Researcher: The target is the transposon Tn10 TetD protein of Escherichia coli: MYIEQHSRYQNKANNIQLEYDDRQFHTTVIKDVLLWIEHNLDQSLLLDDVANKAGYTKWYFQRLFKKVTGVTLASYIRARRLTKAAVELRLTKKTILEIALKYQFDSQQSFTRRFKYIFKVTPSYYRRNKLWELEAMH

The starting nanobody, numbered sequentially along its chain, is: EVQLVESGGGVVQPGRSLRLSCAASGFFIEFSFLHWVRQAPGKGLEWIGNIGIDGTTNYNPSLKSLVTISRDDSTNTLYLQMNSLRAEDTAIYYCARSFGGFFSEFAYFDSWGKGTLVTVSS

This is the structural model for those sequences.
Amino acid sequence: MYIEQHSRYQNKANNIQLEYDDRQFHTTVIKDVLLWIEHNLDQSLLLDDVANKAGYTKWYFQRLFKKVTGVTLASYIRARRLTKAAVELRLTKKTILEIALKYQFDSQQSFTRRFKYIFKVTPSYYRRNKLWELEAMH
Amino acid sequence: EVQLVESGGGVVQPGRSLRLSCAASGFFIEFSFLHWVRQAPGKGLEWIGNIGIDGTTNYNPSLKSLVTISRDDSTNTLYLQMNSLRAEDTAIYYCARSFGGFFSEFAYFDSWGKGTLVTVSS
């Protein structure tokens, strides 16, 4: 939906080499992609699909995205999903499994492992306890 | 490589204002959530606020009236304006990056600056 509102970059899908230094155009495209990602974190978000919606080849988009954001698309999406999950753990009574599946993790176990790697505590512990972010900051 | 470097700290008198800067490199700051966090002597980390990708700011409610966060995309620099400084504002001030950061308790910070010391001396 948000990508559709920016139809001009759909028309520029094949201009991958010349434009990485054209900050104004490329930042507009990446901003729209980030907004679209934000509203679709509970859906499948494959690199090919995201790159195609942005109007770029997969390899050019991956390089541009990393140049602009400093991270890979996959790492960005995973971090956003875990952050949204952390919000839902505190603000809702949904089960850990419901939250994990909502954000496209294959299982509660997979979600718990990734969540703990990032936040340094399990999702259940996070839900019950306020942290000073010391553990999550590293 | 993502780097964040704070500056602008020092000794200031109570009641004065101070602006801190955080110079970013390795990414364009308008594509990350950027935060200010502080640590007073002998205390834990306190989240001050952030600025998101769309420019929206969020603040710790206890500090909301005293601080303003802004950024300058052309210089890739984040700012913290602090007004009416008090002795309890003495702390090391850090800037940090996350991929979402609505509130401190929900954010994962993947990059930190080394901090800049602010001392409010009465």

Modeller: All structures and shifts in binding discussed here are computed predictions, unconfirmed by measurement.

Researcher: The first round is F28T+F31L in the binder's CDR1. F28 touches target R23 and V68, with a backbone hydrogen bond to V68, while F31 lies against target T27, I30, K31, L34, V68 and T69. What happens?

Modeller: The design ranks worse, so the start remains the parent sequence. No reliable bound arrangement emerges. Removing both rings may sacrifice too much packing, but neither change can be blamed alone.

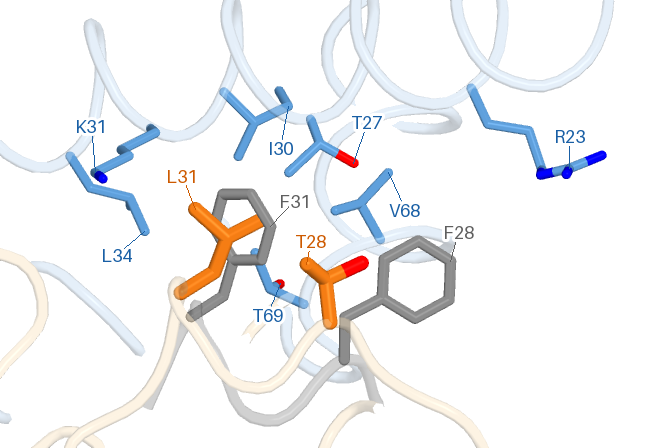
F28T+F31L near target R23, F31's neighbours I30 and L34, and V68, with old side chains gray, new ones orange and target residues blue. Throughout, dashed lines are the polar contacts of just the one model drawn; a bond that most other predictions lack is treated as absent in the text.

Researcher: What about G101D+E105H in CDR3? G101 has no consistent partner, and E105 forms a salt bridge with target R90.

Modeller: Predicted affinity is about the same, and the parent sequence stays. The binder shifts, and D101 pairs with target R80 but approaches the negative E38. H105 trades the salt bridge for packing against target F119, W132 and E133. Gains and costs may cancel.

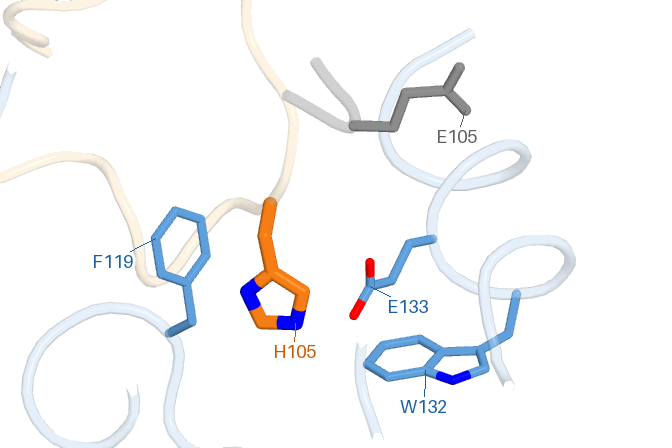
E105H beside target F119, W132 and E133, with the old binder overlaid on the new pose.

Researcher: And G100D? This CDR3 glycine only grazes target R80 and T83.

Modeller: Predicted affinity increases greatly, and G100D enters the parent sequence. The binder repositions, with D100 resting against target R80 and forming a salt bridge to it. The likely benefit is a negative partner for that arginine, where glycine offers no side chain.

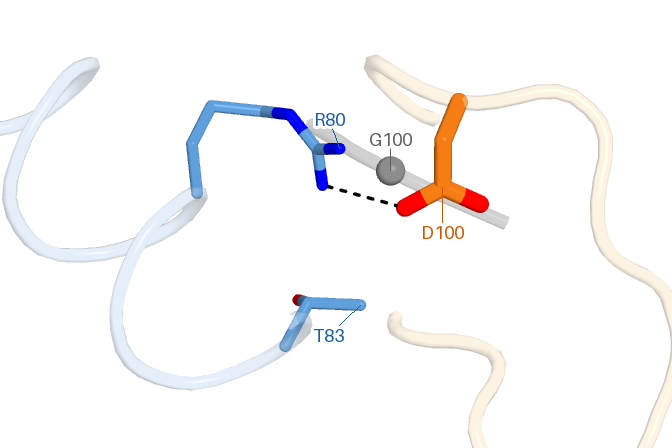
G100D with target R80 and T83.

Researcher: Next is F31L+Y108F. F31 now touches target T27, I30, K31 and V68, and Y108 in CDR3 touches target I118.

Modeller: The modelled interface improves, and both changes carry forward. L31 keeps the same partners, while F108 adds target A79 alongside I118. Dropping the hydroxyl may suit that nonpolar patch, though the two contributions cannot be separated. Tolerance of leucine here also casts suspicion on F28T in the first round.

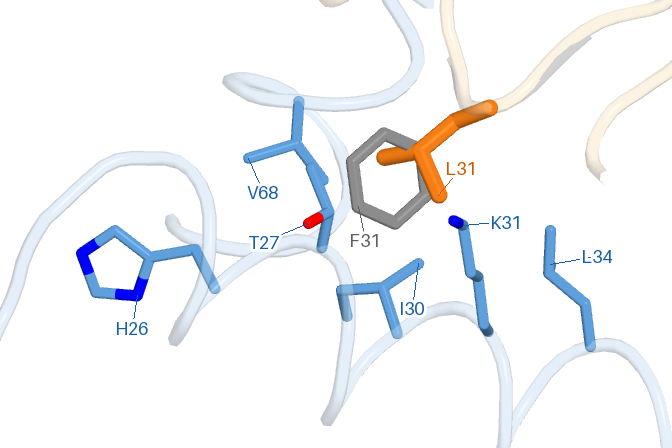
F31L among target T27, I30, K31 and V68.

Researcher: E30 in CDR1 makes a salt bridge with target R23 and touches T27. How does E30Q fare?

Modeller: Predicted affinity is lower, so E30 stays. Q30 hydrogen-bonds to target T27 and contacts K31, but the salt bridge is gone. Since glutamine is similar in size, the charge is probably what matters.

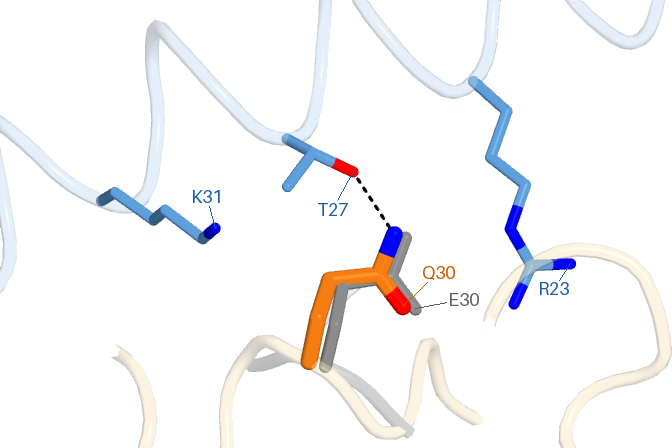
E30Q with target R23, T27 and K31.

Researcher: What of F27H+E105Y? F27 in CDR1 rests on target T69. E105 pairs with target R90 and has a backbone hydrogen bond with Y126.

Modeller: This ranks worse and is dropped. H27 still meets target T69, while Y105 exchanges its old partners for target E133 and M137. Binder F99 also loses target V71. The more polar ring at 27, the bulk at 105, or both could be responsible.

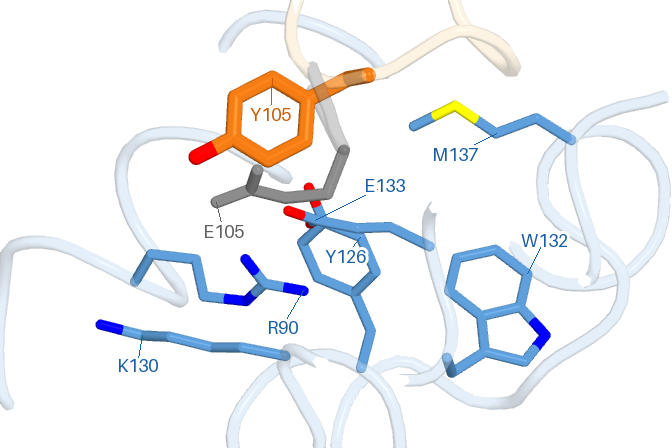
E105Y near target R90, Y126, E133 and M137.

Researcher: F106 in CDR3 sits against target A86, V87, R90 and Y126. What does F106I do?

Modeller: The modelled interface deteriorates, so F106 is retained. Of those partners, I106 keeps only target Y126, through packing and a backbone hydrogen bond, and binder F102 loses target T83 and V87. A shorter, branched side chain probably cannot cover this helix face as a ring does.

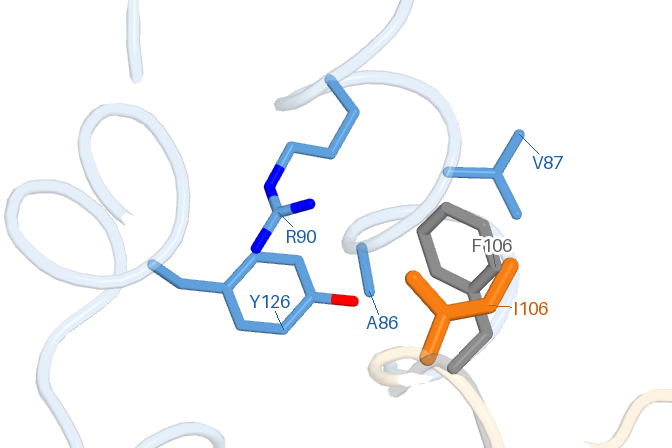
F106I with target A86, V87, R90 and Y126.

Researcher: Then D100L, replacing the aspartate that lies against target R80 and pairs with its charge?

Modeller: Predicted affinity decreases sharply, and D100 stays. L100 touches target L34, Y76 and R80, with a backbone hydrogen bond to R80, while binder F102 again loses its partners. The added nonpolar contact apparently cannot replace the salt bridge, so touching more residues need not help.

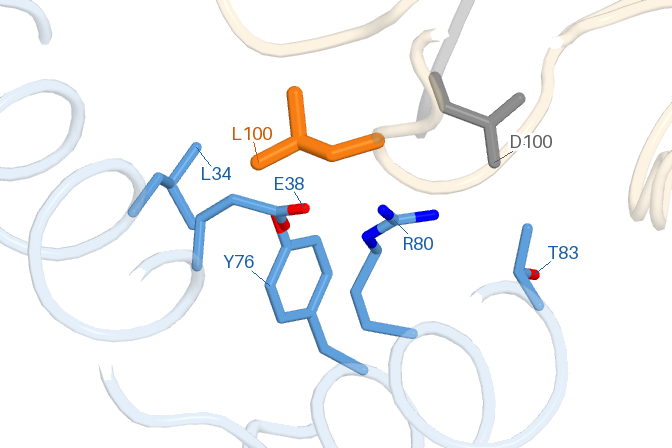
D100L near target L34, Y76 and R80.

Researcher: How about F27N, at the ring that rests on target T69?

Modeller: It ranks far worse and is discarded. The binder has no dependable placement, so there are no new contacts to interpret. Small, polar asparagine may lose the packing on target T69 or fail to support the shape of CDR1.

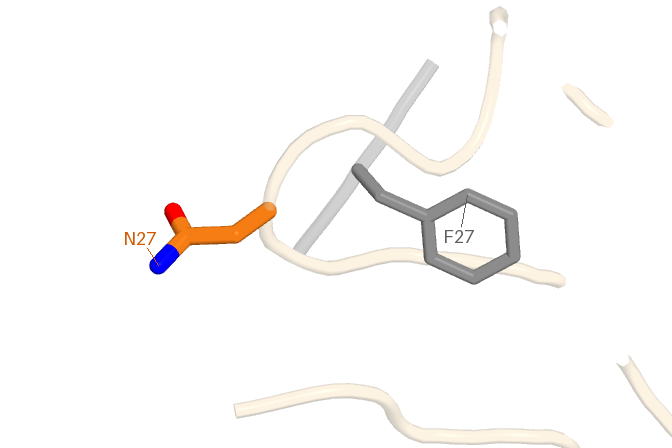
F27N, with the old binder overlaid on the new pose and no target residue drawn.

Researcher: F108 touches target A79 and I118. What follows from F108L?

Modeller: Predicted affinity is essentially unchanged, and the parent sequence keeps F108. L108 retains target I118 and swaps A79 for F119 and M137. This suggests that a nonpolar side chain can serve here without being aromatic.

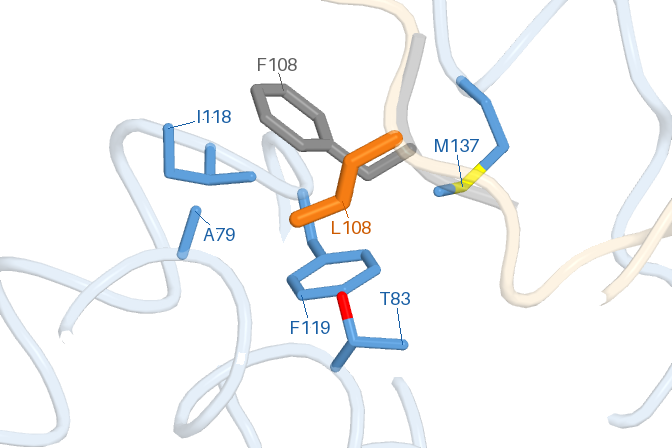
F108L among target A79, I118, F119 and M137.

Researcher: Now D100A+A107Y. D100 has its salt bridge to target R80, and A107 in CDR3 just brushes target F119 and M137.

Modeller: Predicted affinity is much lower, and neither change is kept. No trustworthy pose results. Losing the salt bridge is a plausible cause, given D100L, but the bulky tyrosine could also interfere.

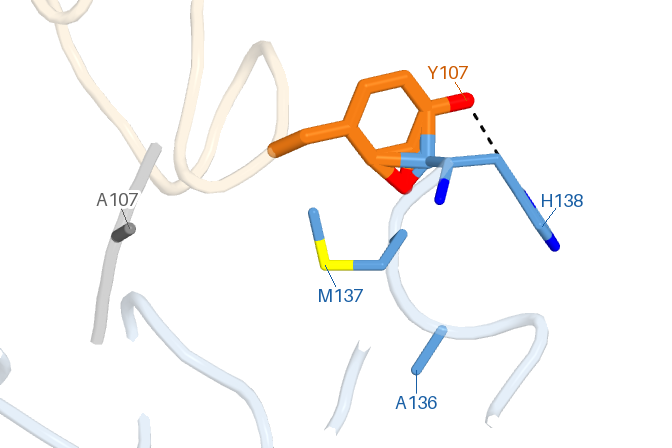
A107Y near target A136, M137 and H138, with the old binder overlaid on the new pose.

Researcher: And F28Y? F28 currently contacts target R23, T27 and V68, and its backbone bonds to that of V68.

Modeller: Predicted affinity is slightly higher, so Y28 joins the parent sequence. It keeps target R23, V68 and the backbone bond but leaves T27, which gains a hydrogen bond from binder E30. The hydroxyl has no evident partner, and the contacts do not clearly explain this small gain.

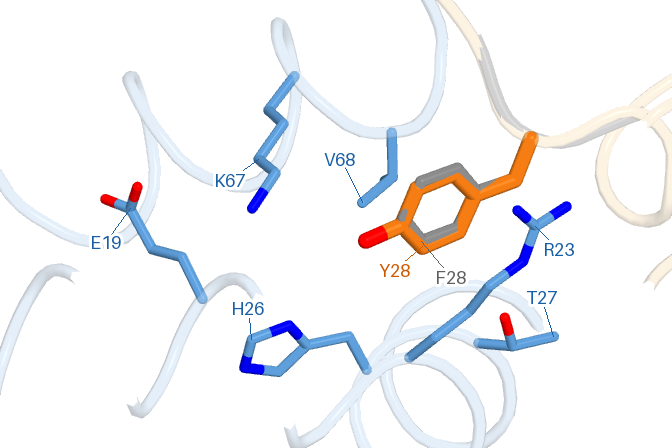
F28Y beside target R23, T27 and V68.

Researcher: What about Y28F+E105D? Y28 has those contacts, and E105 engages target R90, Y126 and W132.

Modeller: The ranking hardly moves, and the parent sequence stands. F28 keeps the tyrosine's contacts. The shorter D105 hydrogen-bonds to target Y126 and touches W132, without the R90 salt bridge. Together with the E105H round, this suggests that the bridge is dispensable, although neither round isolates it.

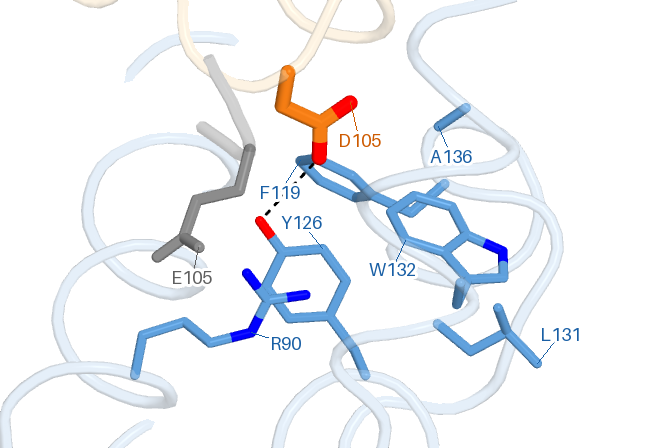
E105D with target R90, Y126 and W132.

Researcher: Next comes F102Y+F106W in CDR3. F102 lies on target T83 and V87, and F106 on target A86, V87 and R90.

Modeller: Predicted affinity stays about level, and the pair is not adopted. Y102 has no lasting contact, while W106 still covers target A86 and V87. New contacts elsewhere, including a backbone hydrogen bond from binder A107 to target E133, may offset the losses.

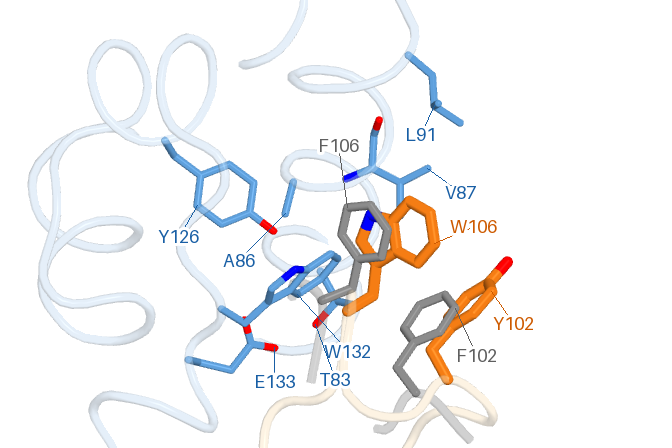
F102Y+F106W near target T83, A86 and V87.

Researcher: Y28 leans on target R23 and V68, with the backbone bond to V68. How does Y28L compare?

Modeller: It ranks worse, so Y28 remains. L28 keeps the same partners and backbone bond, although binder E30 loses its hydrogen bond to target T27. The contacts explain little, but a flat ring may fit against the arginine and valine better than leucine does.

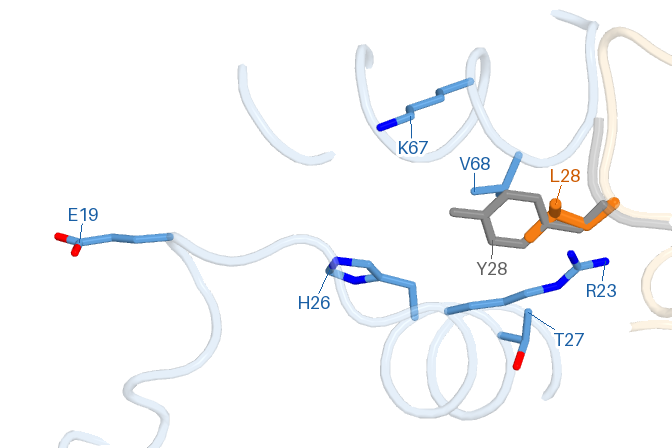
Y28L beside target R23, T27 and V68.

Researcher: D110 in CDR3 makes only glancing contact with target V71. What does D110Y bring?

Modeller: Predicted affinity decreases, and D110 is kept. Y110 settles against target V71 and A79, while binder F102 loses target V87. The larger side chain may disturb the loop, though the cause is uncertain.

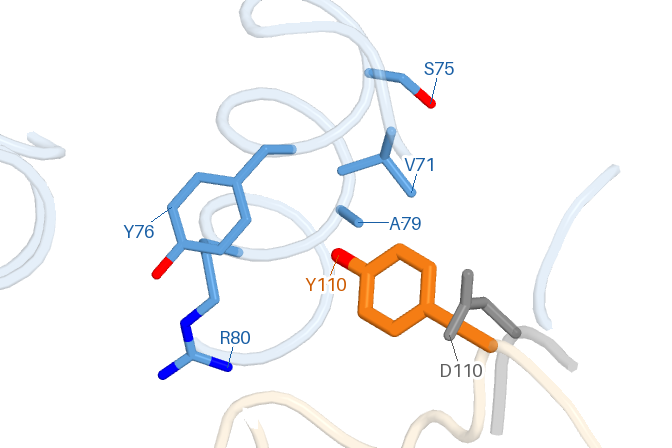
D110Y near target V71, Y76 and A79.

Researcher: Which design is best overall?

Modeller: The one carrying F28Y+F31L+G100D+Y108F, which ranks far better than the start and has a confidently predicted interface: EVQLVESGGGVVQPGRSLRLSCAASGFYIELSFLHWVRQAPGKGLEWIGNIGIDGTTNYNPSLKSLVTISRDDSTNTLYLQMNSLRAEDTAIYYCARSFDGFFSEFAFFDSWGKGTLVTVSS

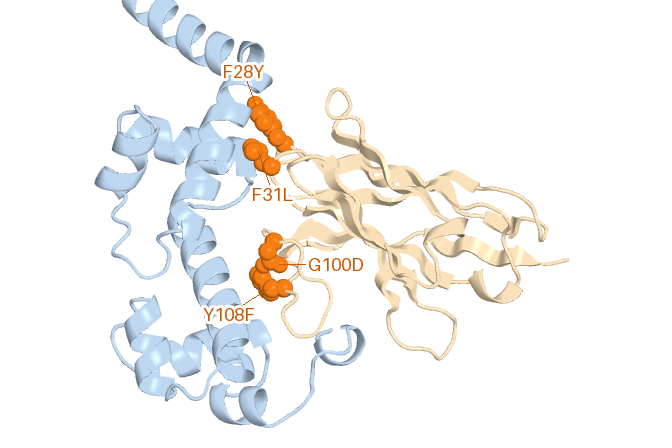
The final complex, with the target pale blue, the binder pale orange and side chains that differ from the start as orange spheres.

Researcher: What does this target want from a binder?

Modeller: The predictions favor acidic side chains facing two target arginines: above all binder D100 against R80, and also binder E30 against R23. The pairing of binder E105 with target R90 appears less important.

Around these charges, they favor aromatic and nonpolar packing. In CDR1, that means phenylalanine at 27 on target T69, tyrosine or phenylalanine at 28 on target R23 and V68, and a nonpolar residue such as leucine at 31. In CDR3, it means a ring at 106 over target A86 and V87, and phenylalanine or leucine at 108 against target I118.

The predictions argue against removing the charge at binder position 100 or 30, putting asparagine at 27, replacing the rings at 28 or 106 with branched aliphatic side chains, or placing tyrosine at 110.